The target is a MoaD/ThiS family protein from Actinomycetes.

Target sequence: MSKTVLMRYFAGIADTAGISQETVELSPDATVADLANTLSALHGEQFRLNLAVCALISSGRRLQDDDPLLDGAEIDALPPFAGG

Starting binder: HLERLASLLGSEEARTLFRYLEDRLREALRDPEEFREEAQEVINIMGFYISPEDAEEFEREVEEVLSREGAEEAFEKIRRIIFRFLERLERRLQ

The predicted pose of the binder on its target:
Amino acid sequence: MSKTVLMRYFAGIADTAGISQETVELSPDATVADLANTLSALHGEQFRLNLAVCALISSGRRLQDDDPLLDGAEIDALPPFAGG
Amino acid sequence: HLERLASLLGSEEARTLFRYLEDRLREALRDPEEFREEAQEVINIMGFYISPEDAEEFEREVEEVLSREGAEEAFEKIRRIIFRFLERLERRLQ
């Protein structure tokens, strides 16, 4: 069984992605790091570099690489601000 | 008509964060309990960006507004508090 998350992109990361939001299907045991790898494969190296400095926010929390992802999570990618 | 406060911030990043937080609060206006919960999330998110001292002050100001005002009035006041702290952040980065 897979899980689905909604990515929403803000400012420059949206420009690099070429889209402001997208639904992403992941394996049921995917972490935030797995999501980042999947998105980087979809959008390329410049996107990967830009995403790496973004804050990933879900339910008022900043996500860390090893955090699990909840099915149906809404994740906002916000640009860096003062190196973050 | 009031000017959009976001346009008064100097950087695209600050304007983006302001609009993001403002929109979250605006969408929560439909339910006072959800508004209080969303205001707490706004406090948490601002804390990712501003100094620990500013984050503590921001929280106190937002909580004071929430204790005294209904959601509509609180929204208007909190959006101005967000603006002030993002403006302060911008000044410190320059």

All structures here are computed, and the effects on binding are predictions that no experiment has tested.

What does R24L do to the starting binder? The calculation finds essentially no change. The binder's Arg24, in helix 2, forms a salt bridge with the target's Asp76, while leucine makes no steady contact. The bridge appears dispensable, so the start remains the working design.

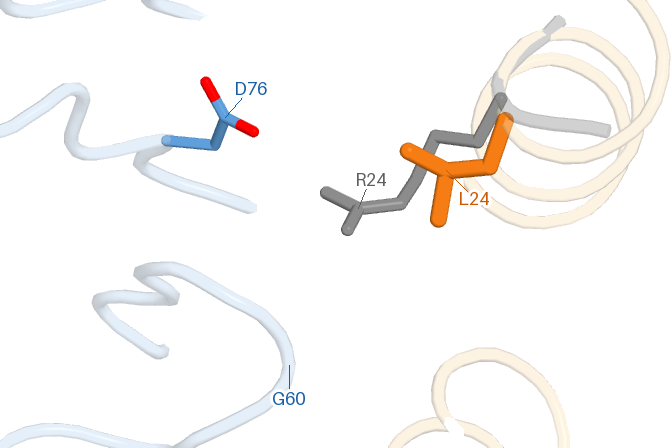
R24L near target Gly60 and Asp76, with the old side chain gray, the new one orange and the target blue. Throughout, dashed lines are the polar contacts of just the one model drawn; a bond that most other predictions lack is treated as absent in the text.

How do F48W and E90M fare together? The pair is computed to be unfavorable and is dropped. In binder helix 3, Phe48 lies against target Ile57, Arg61 and Arg62, while Glu90 in helix 5 has no steady partner. Tryptophan may be too bulky, but the candidate has no reliable placement to confirm this.

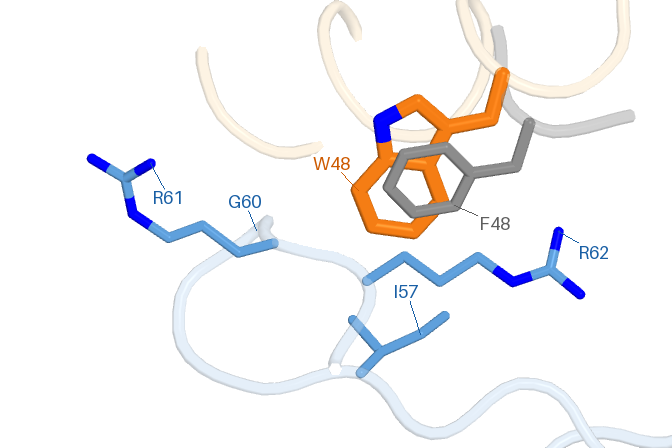
F48W beside target Ile57, Gly60, Arg61 and Arg62.

What about F48M with Y49F? The predicted effect is neutral, and neither edit is kept. Flexible methionine reaches the same target residues as the binder's Phe48, and the neighboring ring at 49 still meets target Phe81 without its hydroxyl.

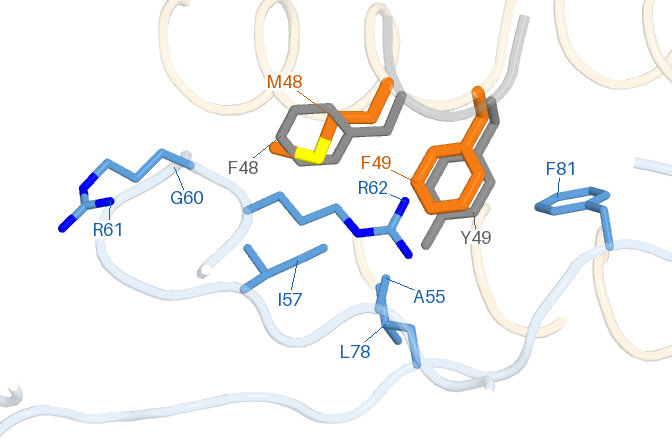
F48M and Y49F among target Ala55, Ile57, Gly60, Arg61, Arg62, Leu78 and Phe81.

What happens with Y20D and I45L? They are predicted to destabilize the complex severely and are discarded. The binder's Tyr20, in helix 2, covers target Phe10 and Leu78 and hydrogen-bonds to Asp76, while its Ile45 meets target Ile57 and Gly60. No dependable pose emerges. Replacing the ring with a negative charge near Asp76 is the likelier problem, though I45L may contribute.

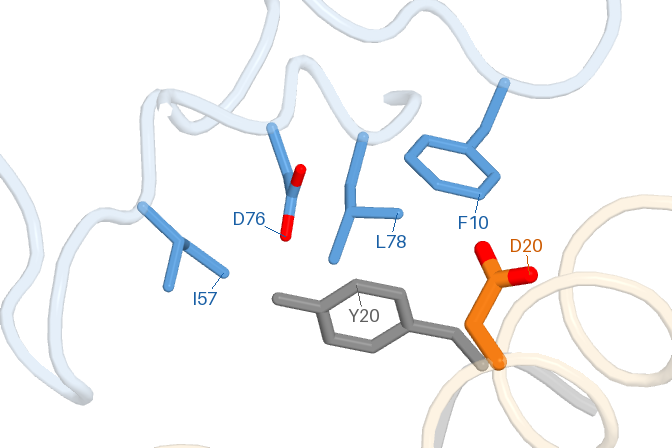
Y20D, overlaid on the earlier pose, with target Phe10, Ile57, Asp76 and Leu78.

How does the calculation treat R24H with L89Y? It disfavors them, so the working design stands. The edits replace the arginine paired with target Asp76 and a helix 5 leucine resting on target Phe81. The new arrangement is uncertain, but since losing Arg24 was tolerated earlier, the missing salt bridge is probably not the whole explanation.

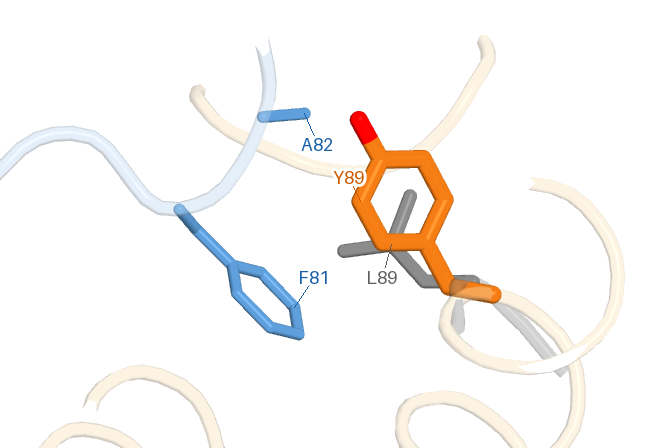
L89Y beside target Phe81 and Ala82.

What comes of pairing E41Q with Y49F? This candidate is computed to be favorable and becomes the working design. In binder helix 3, Gln41 keeps glutamate's contact with target Gly60 and adds a hydrogen bond to its backbone, plausibly because an amide can donate one. The binder's Phe49 now touches target Ala55 as well as Phe81, although its Leu93 leaves target Ala82. Neither edit is tested alone, so they share the credit.

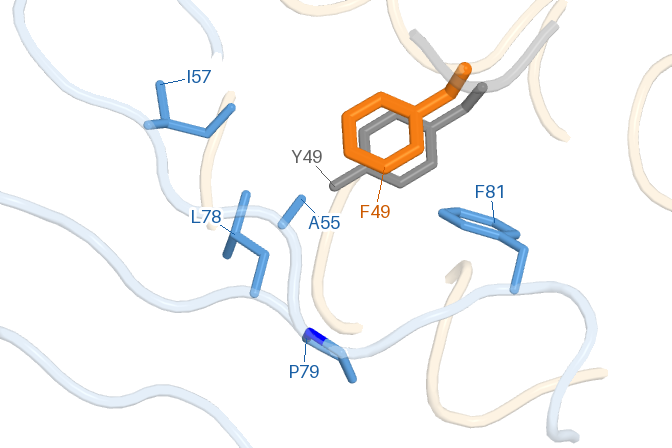
Y49F with target Ala55, Ile57, Leu78, Pro79 and Phe81.

What is the effect of E13L? It is predicted to destabilize the complex and is left behind. Like the glutamate it replaces in helix 2, leucine sits against target Pro79 and Phe81, but the binder's Gln41 loses its hydrogen bond. A greasier side chain brings no evident gain here.

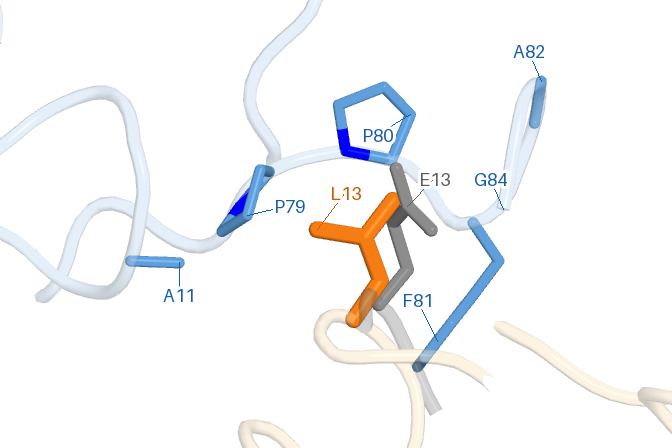
E13L near target Ala11, Pro79, Pro80, Phe81, Ala82 and Gly84.

How do E72R and L89R perform? The calculation strongly disfavors them, and the candidate is set aside. Both sit in binder helix 5, where Glu72 has no steady target contact and Leu89 touches target Phe81. Without a trustworthy pose, the charge reversal and the leucine replacement cannot be told apart.

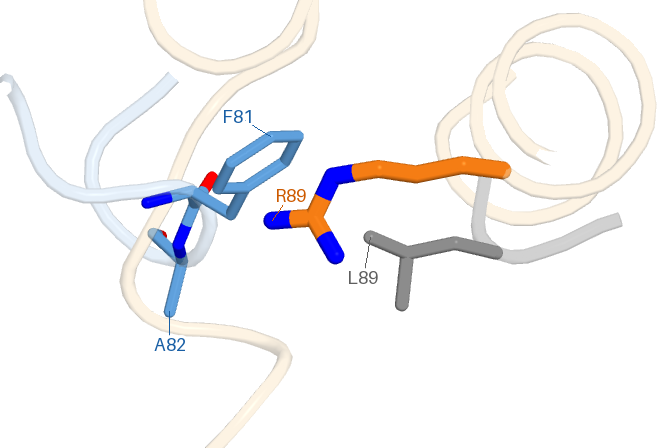
L89R, overlaid on the earlier pose, with target Phe81 and Ala82.

And L89R with E90L? This combination is predicted to stabilize the complex, and both edits carry forward. The binder's Arg89 still lies against target Phe81, as suits a long side chain able to rest on an aromatic ring. Its Leu90 has no steady contact at this stage, but its Leu86 now reaches Phe81, while the Gln41 hydrogen bond disappears. Arginine is thus acceptable at 89, which casts suspicion on E72R in the previous candidate.

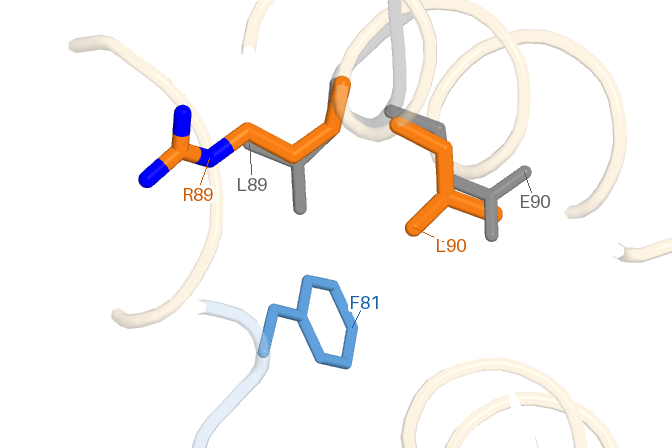
L89R and E90L beside target Phe81.

Where do E13V and N44H lead? They are computed to be unfavorable and are not adopted. The binder's Glu13 now spans target Pro79, Pro80 and Phe81, and the shorter valine misses Pro80. Binder position 44 only grazes target Gly60 either way, and the binder's Phe49 loses target Ala55. With the E13L result, this suggests that glutamate suits position 13 better than aliphatic residues do.

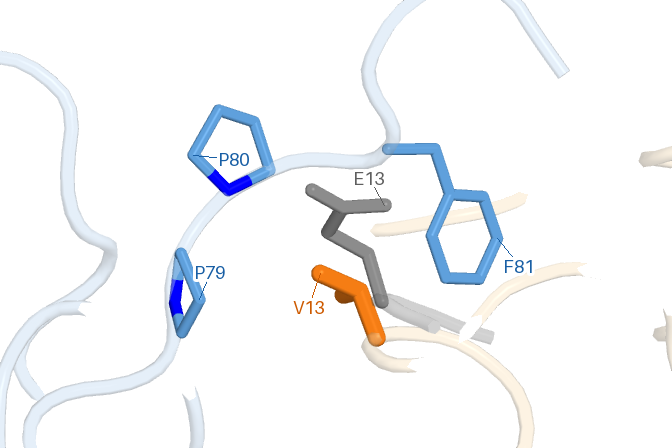
E13V with target Pro79, Pro80 and Phe81.

What follows from Y20I and F49I? The pair is predicted to be highly destabilizing and is dropped. The binder gives up Tyr20, with its packing and hydrogen bond to target Asp76, and Phe49, which meets target Ala55, Leu78 and Phe81. The modeled placement is unreliable, but branched isoleucines probably cannot cover the same surface as these rings.

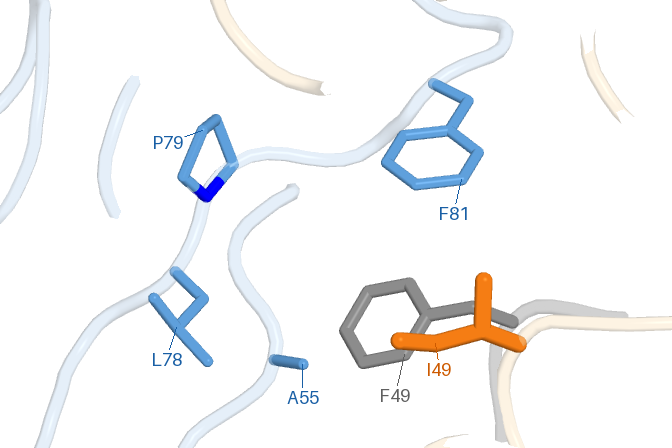
F49I, overlaid on the earlier pose, with target Ala55, Leu78, Pro79 and Phe81.

What do E33G and S51P change? Computationally, next to nothing, so neither is kept. Binder position 33 is in helix 3 and 51 is in a loop, and neither steadily touches the target before or after.

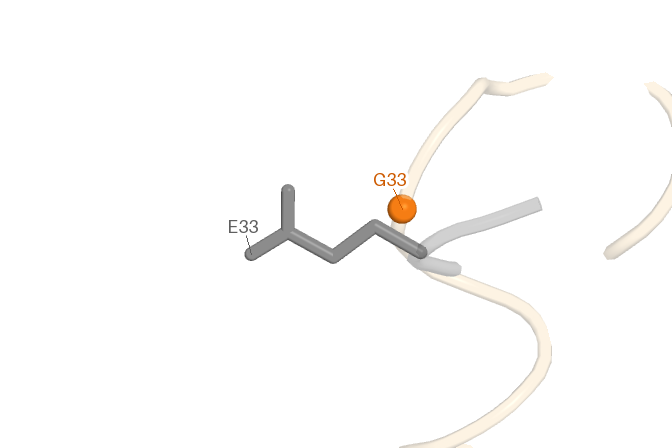
E33G, with no target residue close enough to draw.

How about E87L? It too is computed to be neutral and is passed over. This helix 5 position has no lasting target contact with either side chain.

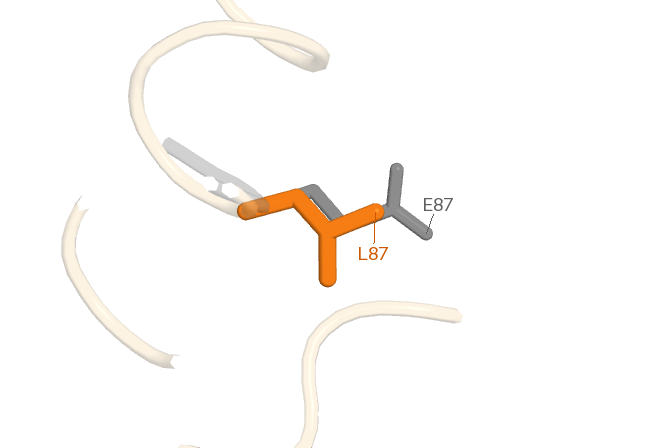
E87L, with no target residue in range.

What results from combining L2F, R24L and E53S? The calculation favors this candidate, which becomes the working design. Binder positions 2 and 53, in helices 1 and 4, make no steady target contact, while Leu24 settles against target Gly60, which arginine had only brushed. Binder Glu12, Tyr20 and Gln41 gain target Ala11, Ile57 and Arg61, respectively. Meanwhile, binder Ile45 leaves target Gly60, and binder Phe48 leaves target Ile57 and Arg61. R24L was neutral in the starting design, so the gain may depend on its partners or on earlier edits.

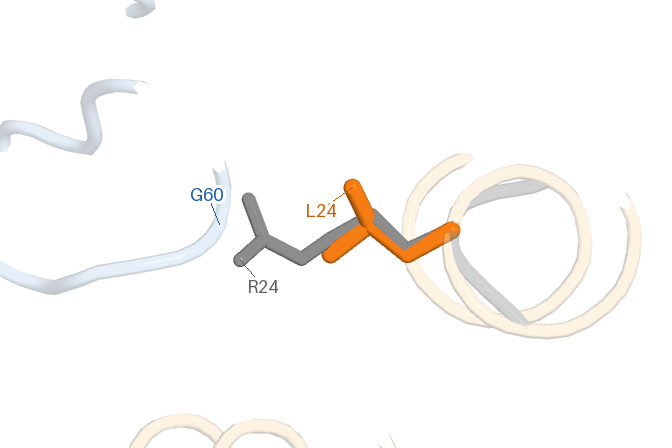
R24L near target Gly60, with the old binder overlaid on the new pose.

What does E27K do? It is computed to be strongly unfavorable and is discarded. Neither side chain at this helix 2 position steadily contacts the target, though target Gly60 trades the binder's Leu24 for its Ile45. That small shift hardly explains the penalty. Reversing the charge may disturb the binder's own helices or its electrostatic fit with the target.

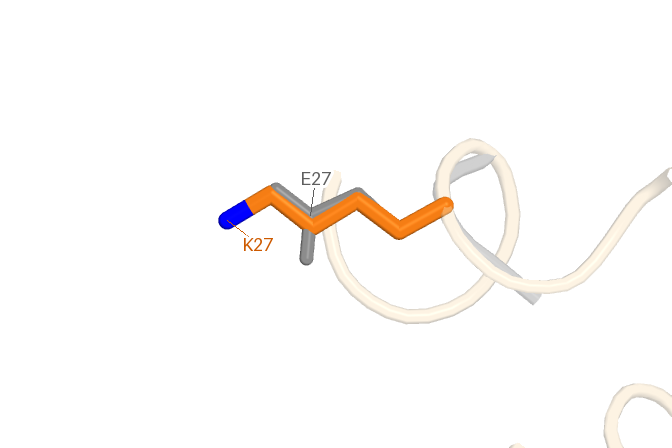
E27K, with the old binder overlaid on the new pose and no target residue in range.

What about E64A? The prediction hardly moves, and the working design stays. In binder helix 4, neither glutamate nor alanine makes a steady target contact.

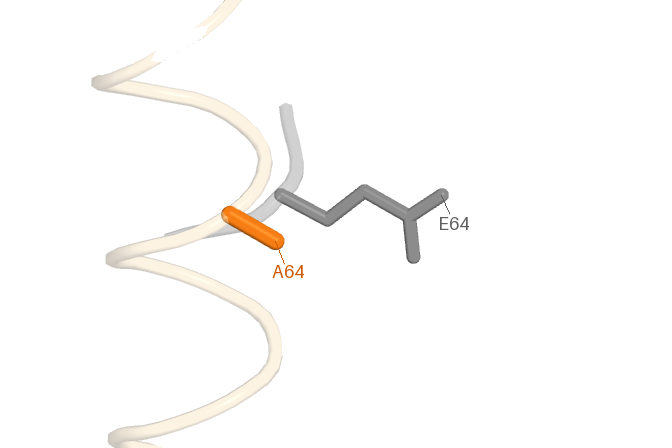
E64A, with no target residue near enough to show.

How do T16V, I45V and L93V fare as a set? They are predicted to destabilize the complex greatly and are not retained. The binder's Val16 keeps threonine's contact with target Phe10, but its Val45 moves from target Ile57 to Gly60, and its Val93 gives up target Phe81, only skimming Ala82 and Gly83. Binder Leu24, Gln41 and Phe48 also lose contacts. Shortening the side chains at 45 and 93 plausibly loosens the fit, though no edit is isolated.

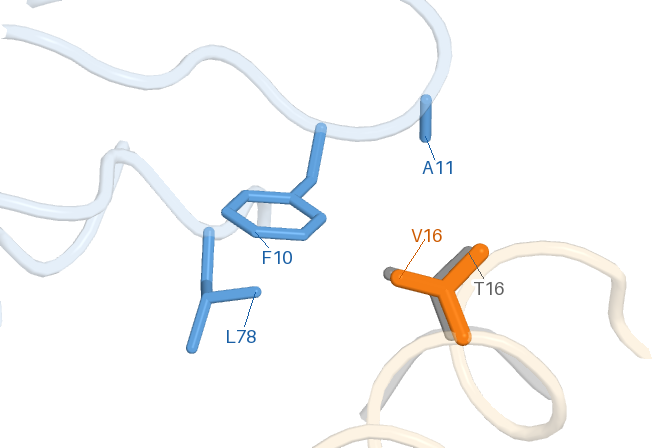
T16V with target Phe10, Ala11 and Leu78.

What is the effect of R79M? It is favored by the calculation and is kept. Neither arginine nor methionine at this position in binder helix 5 steadily touches the target, so contacts do not explain the gain.

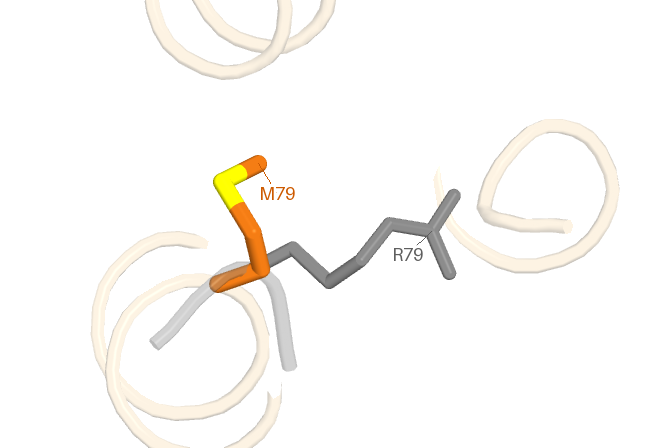
R79M, with no target residue close enough to draw.

That candidate is the best overall, carrying L2F, R24L, E41Q, Y49F, E53S, R79M, L89R and E90L. Its interface is confidently modeled and is computed to be far more favorable than the starting one.

Final binder: HFERLASLLGSEEARTLFRYLEDLLREALRDPEEFREEAQQVINIMGFFISPSDAEEFEREVEEVLSREGAEEAFEKIMRIIFRFLERRLRRLQ

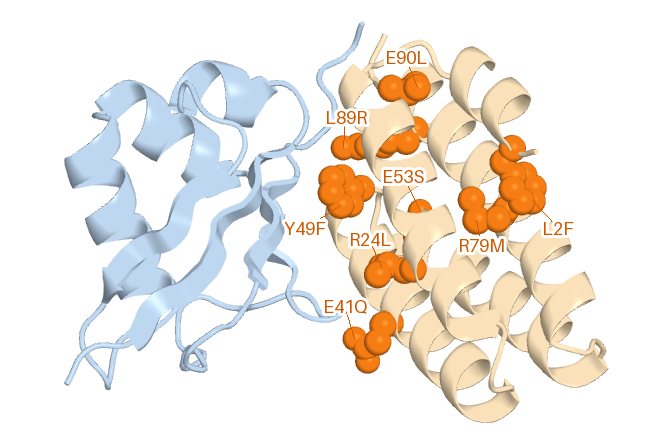
The final complex, with the target pale blue, the binder pale orange and the changed side chains as orange spheres.

The predictions favor a binder that surrounds the target's Phe81. In the final model, binder Ala14, Leu17, Phe49, Leu86, Leu90 and Leu93 supply nonpolar packing there, joined by Glu13 and Arg89. Along the target's strands, the preferred binder has Tyr20 covering Phe10, Ile57 and Leu78 and hydrogen-bonding to Asp76, with its Ile45 also on Ile57. Aromatic rings at binder positions 48 and 49 meet target Ala55, and methionine appears tolerable at 48. Binder Leu24 and Gln41 suit the target's Gly60 and Arg61 loop, with no need for a salt bridge to Asp76.

The calculations argue against leucine or valine at binder position 13 and lysine at 27. With less certainty, because these edits came in groups, they also discourage losing the rings at 20 and 49, shortening 45 and 93, and placing tryptophan at 48 or arginine at 72.